# Side-chain preferences of a nanobody modelled against an archaeal HicA toxin

A glutamine on a β-strand of the target met both CDR1 and CDR2 of the starting nanobody, at a site that also took in a helix and a charged loop. The target was an archaeal HicA family toxin from a type II toxin-antitoxin system, and the binder was a 117-residue VHH.

Target sequence: MRVYLKTNLKMNRRNLKAIKVVKALEKMGCILVRQTDHGVIVENPKNKKSTNVPTHRDILAVWIYNNIIRQLEIDKEELEQYL

Starting binder sequence: QLQLVESGGGLVQAGGSMRLSCAASGFISGNTMGWHRQAPGKQRELVAKILLSLKTYDDSVKGRFTISRDNTKNTVYLQMNSLKVEDTAVYYCAAQRYVGRVKRTYWGQGTQVTVSS

A model of the two together, with the target as the first chain:
Amino acid sequence: MRVYLKTNLKMNRRNLKAIKVVKALEKMGCILVRQTDHGVIVENPKNKKSTNVPTHRDILAVWIYNNIIRQLEIDKEELEQYL
Amino acid sequence: QLQLVESGGGLVQAGGSMRLSCAASGFISGNTMGWHRQAPGKQRELVAKILLSLKTYDDSVKGRFTISRDNTKNTVYLQMNSLKVEDTAVYYCAAQRYVGRVKRTYWGQGTQVTVSS
């Protein structure tokens, strides 16, 4: 149990594929609003906050990932269960 | 190389329905998949695209066409209802896939749809 939790947390933090983040946001209840040339606009229906997830690159920088979480006002631990 | 093969085209009467299929040789669940069409003498145009649950349609087909996919079969569908003569075209399946920072678009061979009045 303990080794499994450490491995999952470490893997999630190092491999933030943009499309996996979009999929995880959708699985936790966010709405995919629009696909643009540079990303996908995602909305949290509970508070109507939205942000862009940049998908013109394969991997998200950690600061972008943290900003998405902050802007949507969602729970990081819950999101990471879907990654 | 990802390969796409369209099927399901043919001749249909105006007002009829037809379902196109696009089988992919590999995993597609994280890709933008789409249908385009090209009528004689015209440029190829987007008909519909799908990414995860997000579906986008050209205005000329909205309400009549439905894009969907089955990730377990690596297949994308286009359900075409209330067909018009103006829908006559070669329909192409497309996939967009990122390799690192490079976007690649893969095309199928196309399938002919002919709508007769």

All structures and outcomes described here were computational predictions, untested by experiment. Residues were numbered sequentially along each chain rather than by an antibody scheme.

In the starting model, the glutamine, target Q35, formed a hydrogen bond with binder T32 and touched binder L51 and L54. Binder L52 lay against the target helix, binder S53 hydrogen-bonded to target E26 on that helix, and CDR3 faced the loop carrying target H56 and R57. Each round applied one or more edits to the current lead, initially the starting design, and was judged against it.

## CDR2 against the strand and helix

In round 1, introducing L54V gave looser predicted binding. Binder L54, in CDR2, had rested on target strand residues L32, R34 and Q35, whereas the valine variant could not be placed on the target with confidence. Valine is shorter than leucine and branches closer to the backbone, so it may have been unable to span this surface. The starting design remained the current lead.

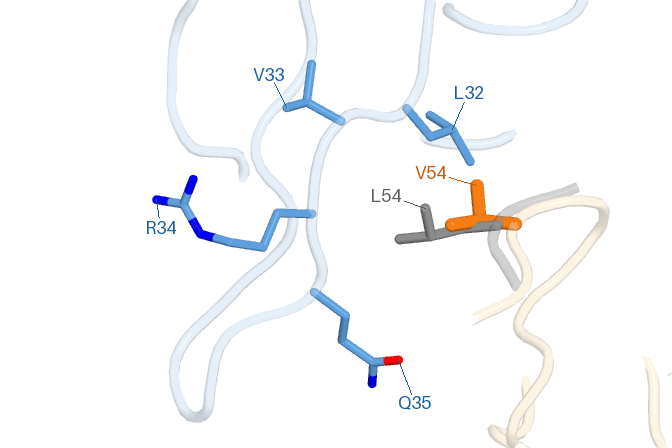
Binder edit L54V beside target L32, V33, R34 and Q35, with the variant overlaid on the earlier pose (old side chain gray, new side chain orange, target residues blue). Only one of the repeated predictions is pictured each time, with dashes for its possible hydrogen bonds; the description keeps to bonds found in a majority of the models.

In round 2, L51S produced weaker predicted binding than the current lead. Binder L51, also in CDR2, had bridged target I19 on the helix and Q35 on the strand. With serine there, no reliable arrangement of the complex emerged. A small polar side chain probably could not replace the nonpolar cover that leucine gave to I19, and L51 was retained.

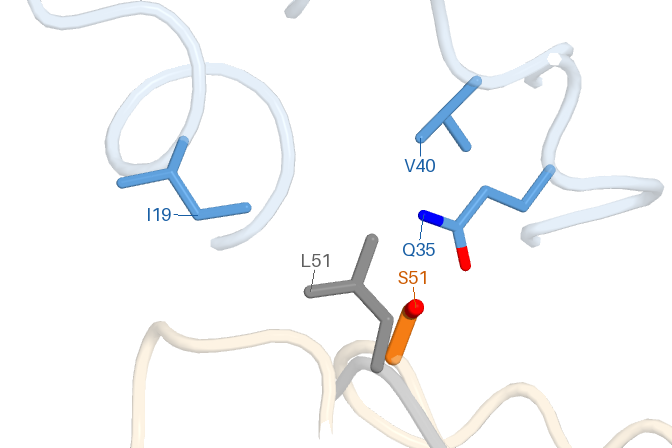
Binder edit L51S, overlaid on the earlier pose, with target I19, Q35 and V40.

## CDR3 and the charged loop

Once Y98T was made in round 3, the binder was predicted to grip the target more tightly than the current lead did. The CDR3 tyrosine had leaned on target H56, while threonine lay against target R57 and D58 instead. The more compact side chain may have let CDR3 settle more comfortably along this loop. Y98T was carried forward.

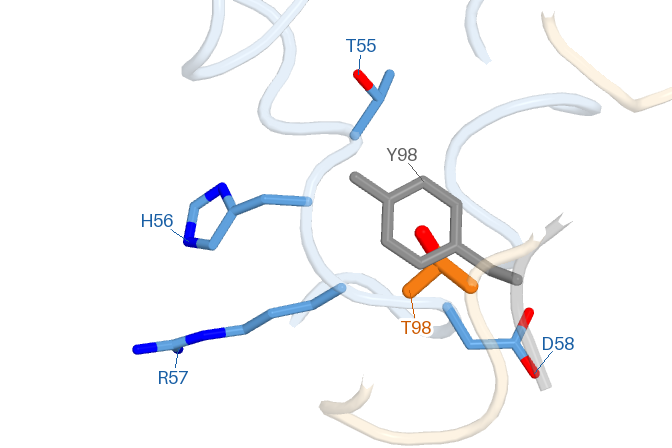
Binder edit Y98T beside target loop residues T55, H56, R57 and D58.

The computed outcome of R101L in round 4 was essentially no change in engagement of the target. Binder R101, in CDR3, touched target R57 in the current lead, and leucine did the same. Two neighbouring arginines might be expected to repel, but removing the binder's charge while keeping a bulky side chain brought no evident benefit. The edit was not adopted.

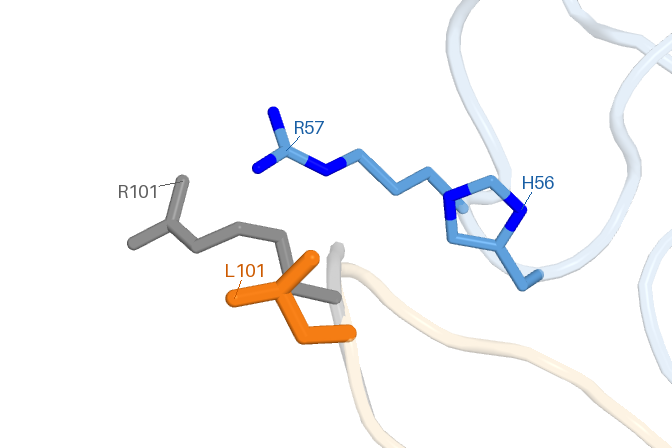
Binder edit R101L with target H56 and R57.

When R101A was introduced in round 5, predicted binding tightened. Alanine kept the contact with target R57, so the contacts alone did not explain the gain. Because leucine had also removed the charge without helping, reduced bulk was the likelier reason. R101A joined Y98T in the current lead.

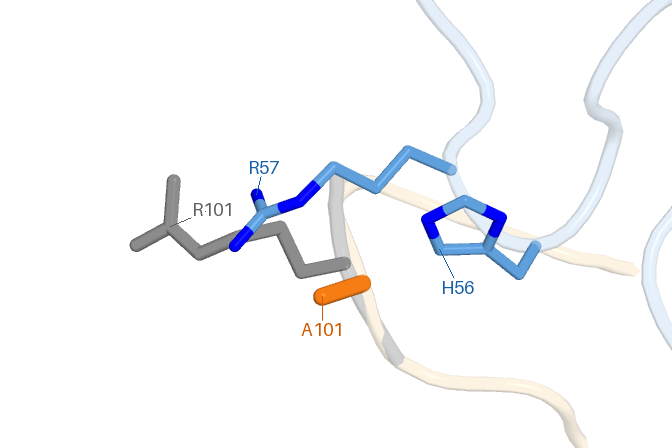
Binder edit R101A with target H56 and R57.

In round 6, T98S produced looser modelled binding than the current lead. Binder T98 at this stage rested on target R57. Serine exchanged that contact for a hydrogen bond to the backbone of target T55, and binder K103 gained one to the backbone of target D37. These bonds apparently did not make up for the packing afforded by threonine's methyl group, and T98 was kept.

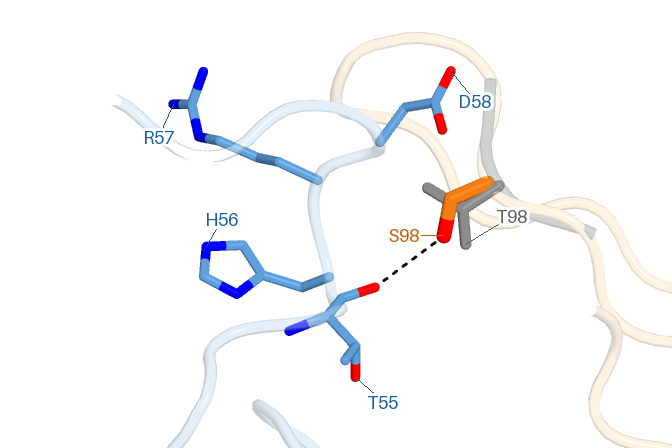
Binder edit T98S beside target T55, H56, R57 and D58.

## The helix face and the strand glutamine

Once G30V+L52D was made in round 7, the binder was predicted to hold the target far more loosely than the current lead did. Binder G30, in CDR1, had only grazed target I19, while binder L52, in CDR2, had nestled among target I19, V22, K23 and L32. The variant had no dependable placement. Forcing a carboxylate into that largely nonpolar patch was a plausible cause, although the edits were not tested separately. Neither was kept.

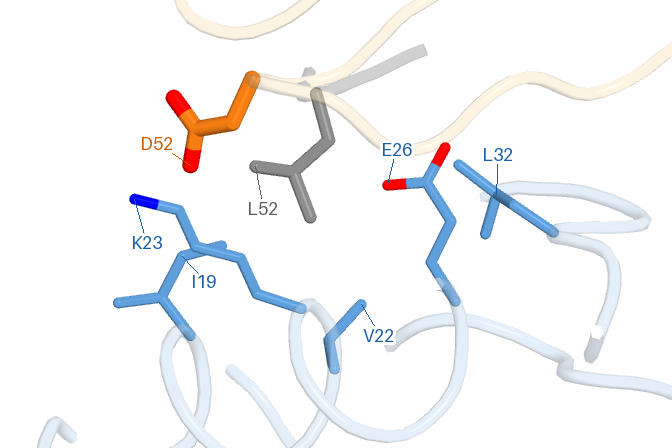
Binder edit L52D among target I19, V22, K23, E26 and L32.

The predicted outcome of T32E in round 8 was a large loss of engagement. Binder T32, in CDR1, had hydrogen-bonded to target Q35, and with glutamate the binder's position became uncertain. The longer, charged side chain probably fitted poorly where a short hydroxyl-bearing one had met the glutamine amide. The current lead was unchanged.

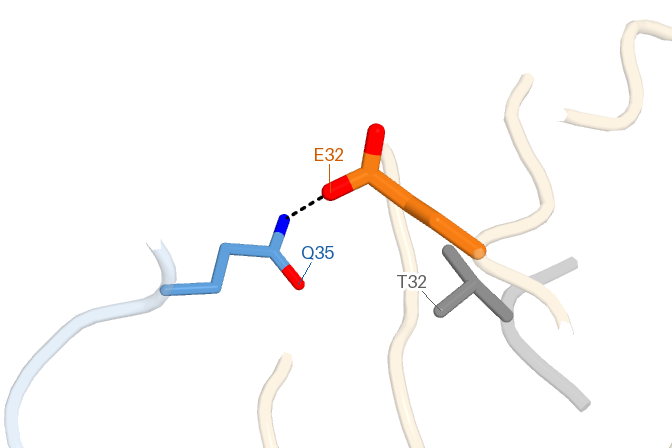
Binder edit T32E beside target Q35.

Introducing G30D+Q96E in round 9 gave tighter predicted binding. Where glycine had scarcely reached target I19, binder D30 packed against it and formed a salt bridge with target K23. Binder residue 96, in CDR3, made no persistent target contact before or after, and binder K49 newly touched target Q35. Charge pairing with the helix offered a reasonable explanation, but the gain could not be assigned to either edit alone. Both were carried forward.

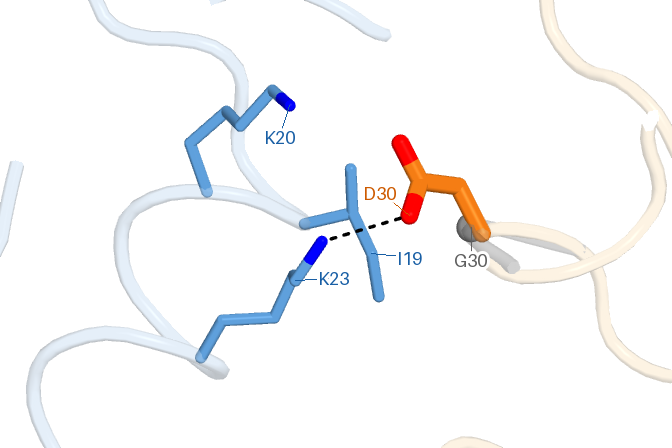
Binder edit G30D with target I19, K20 and K23.

In round 10, T32A produced weaker computed binding than the current lead. The hydrogen bond from binder T32 to target Q35 gave way to a marginal contact. Alanine lacks the hydroxyl and some of the bulk of threonine, and either loss could have contributed. The edit was discarded.

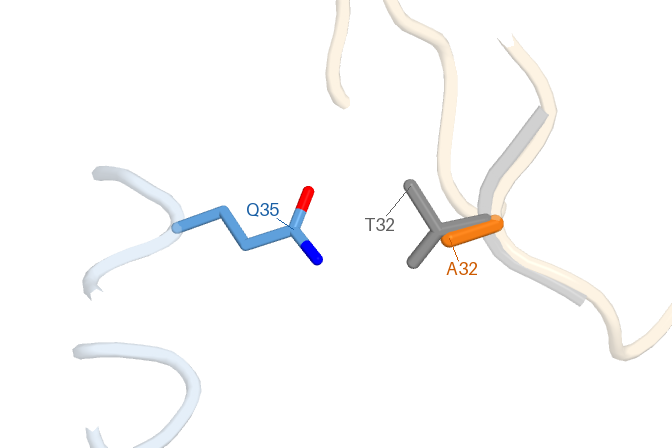
Binder edit T32A beside target Q35.

With T32I+L51Y in place in round 11, the binder's predicted grip was far looser than that of the current lead. Binder I32 could not form threonine's hydrogen bond and only brushed target Q35. Binder Y51 kept leucine's contacts with target I19 and Q35 and also reached target V40. The missing hydroxyl at position 32, crowding by the aromatic ring, or both may have outweighed the added contact. Neither edit was retained.

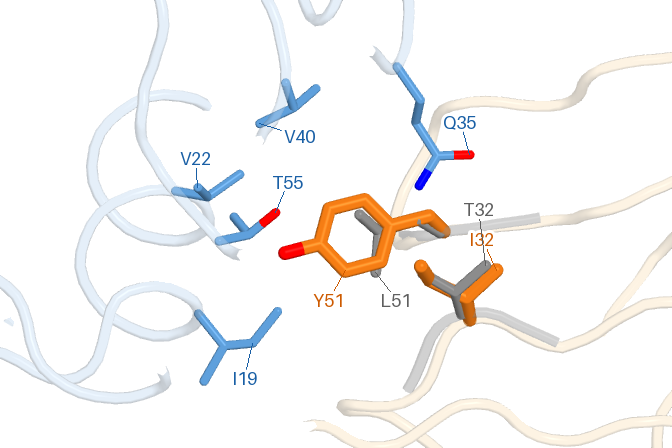
Binder edits T32I+L51Y with target I19, V22, Q35, V40 and T55.

## The CDR3 backbone

The modelled outcome of A101G in round 12 was a loss of engagement. Binder A101 had sat against target R57, whereas glycine only skimmed target H56 and D58. The neighbouring binder G100 also lost its backbone hydrogen bonds to target D58, including the one between the main chains. Alanine may have provided both a small packing surface and enough rigidity to keep G100 aligned. A101 stayed in the current lead.

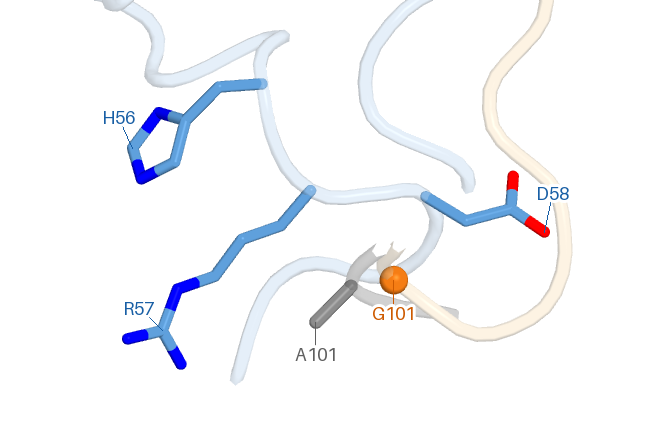
Binder edit A101G with target H56, R57 and D58.

## Polar contacts of CDR1 and CDR2

When D30I was introduced in round 13, predicted binding became far looser. Isoleucine touched target I19 and V22, but the salt bridge from binder D30 to target K23 was gone and the binder adopted a different pose. This suggested that the charge pair helped to orient the binder in a way that nonpolar contact with the helix could not. D30 was retained.

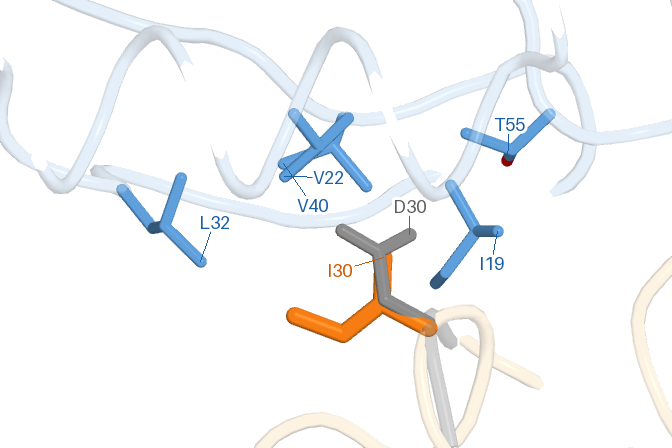
Binder edit D30I, with the earlier binder overlaid on the new pose, beside target I19, V22, L32, V40 and T55.

In round 14, T32S produced looser predicted binding than the current lead. Serine preserved the hydrogen bond to target Q35, so no lost contact accounted for the result. Threonine's methyl group may have filled space or held the hydroxyl in a favorable orientation. The current lead kept T32.

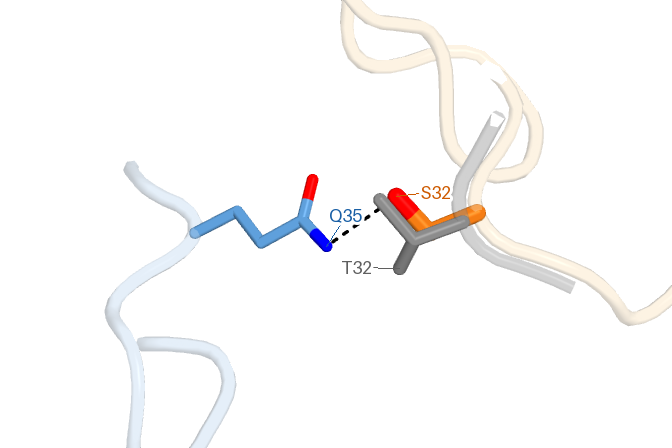
Binder edit T32S beside target Q35.

Once K49E was made in round 15, the binder was expected to grip the target far more weakly than the current lead did. Binder K49, in CDR2, had lain against target Q35. Glutamate instead formed a salt bridge with target K23, and binder L54 lost its contact with target V33. The reversed charge may have drawn CDR2 away from the strand toward a lysine that had already been paired with binder D30. The edit was not adopted.

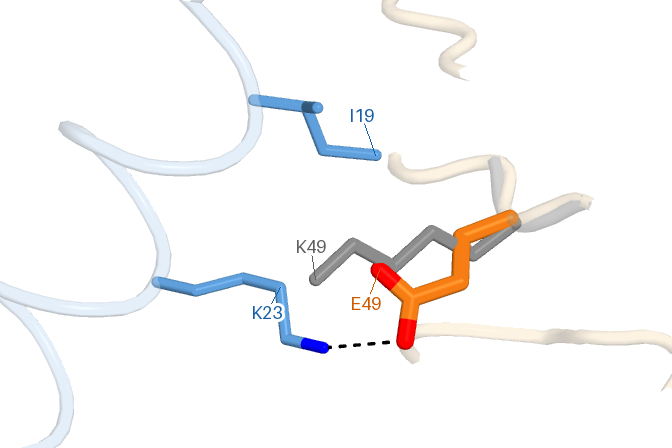
Binder edit K49E, with the earlier binder overlaid on the new pose, beside target I19 and K23.

The computed outcome of S53E in round 16 was a large loss of engagement. Binder S53, in CDR2, had hydrogen-bonded to target E26. Glutamate touched target L32 but brought its negative charge close to E26. Binder L52 lost contact with target V22, binder L54 with target V33, and binder G100 gave up a backbone hydrogen bond to target D58. Repulsion between the carboxylates probably unsettled the wider interface, and S53 was kept.

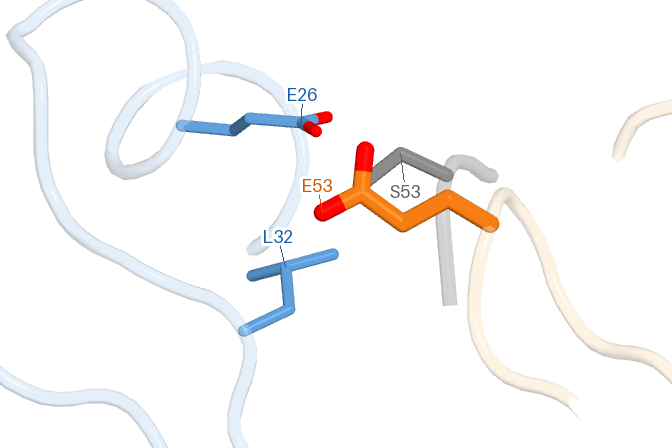
Binder edit S53E with target E26 and L32.

## The assembled interface

The highest-ranked design was the one from round 9, which carried G30D+Q96E+Y98T+R101A. Its predicted binding was far better than that of the starting design, and its interface was modelled with confidence.

Final binder sequence: QLQLVESGGGLVQAGGSMRLSCAASGFISDNTMGWHRQAPGKQRELVAKILLSLKTYDDSVKGRFTISRDNTKNTVYLQMNSLKVEDTAVYYCAAERTVGAVKRTYWGQGTQVTVSS

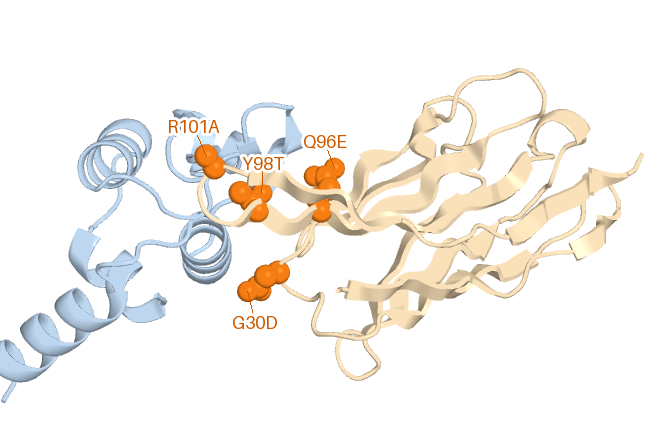
The whole final complex, with the target pale blue, the binder pale orange and the side chains changed by G30D+Q96E+Y98T+R101A as orange spheres.

Across the target helix and strand, the predictions favored a nonpolar core of binder leucines at 51, 52 and 54, covering target I19, V22 and L32 through Q35. Smaller replacements at 51 and 54 fared worse, while the case against aspartate at 52 or tyrosine at 51 rested on paired edits.

Around that core, they favored closely matched polar partners: binder D30 for target K23, a small neutral hydroxyl at binder 53 for target E26, and binder T32 and K49 beside target Q35. Even serine did not stand in for threonine at 32. An acid suited position 30, but glutamate at 32, 49 or 53 was strongly disfavored, and the separate contribution of E96 remained unknown.

At the target loop, the predictions favored compact CDR3 residues, with binder T98 and A101 against target R57 and the backbone of binder G100 bonded to target D58. Both the larger and the smaller side chains tried at 98 and 101 ranked lower. The changes to avoid were those that traded away established contacts, since a new hydrogen bond, salt bridge or nonpolar contact often came with weaker predicted binding.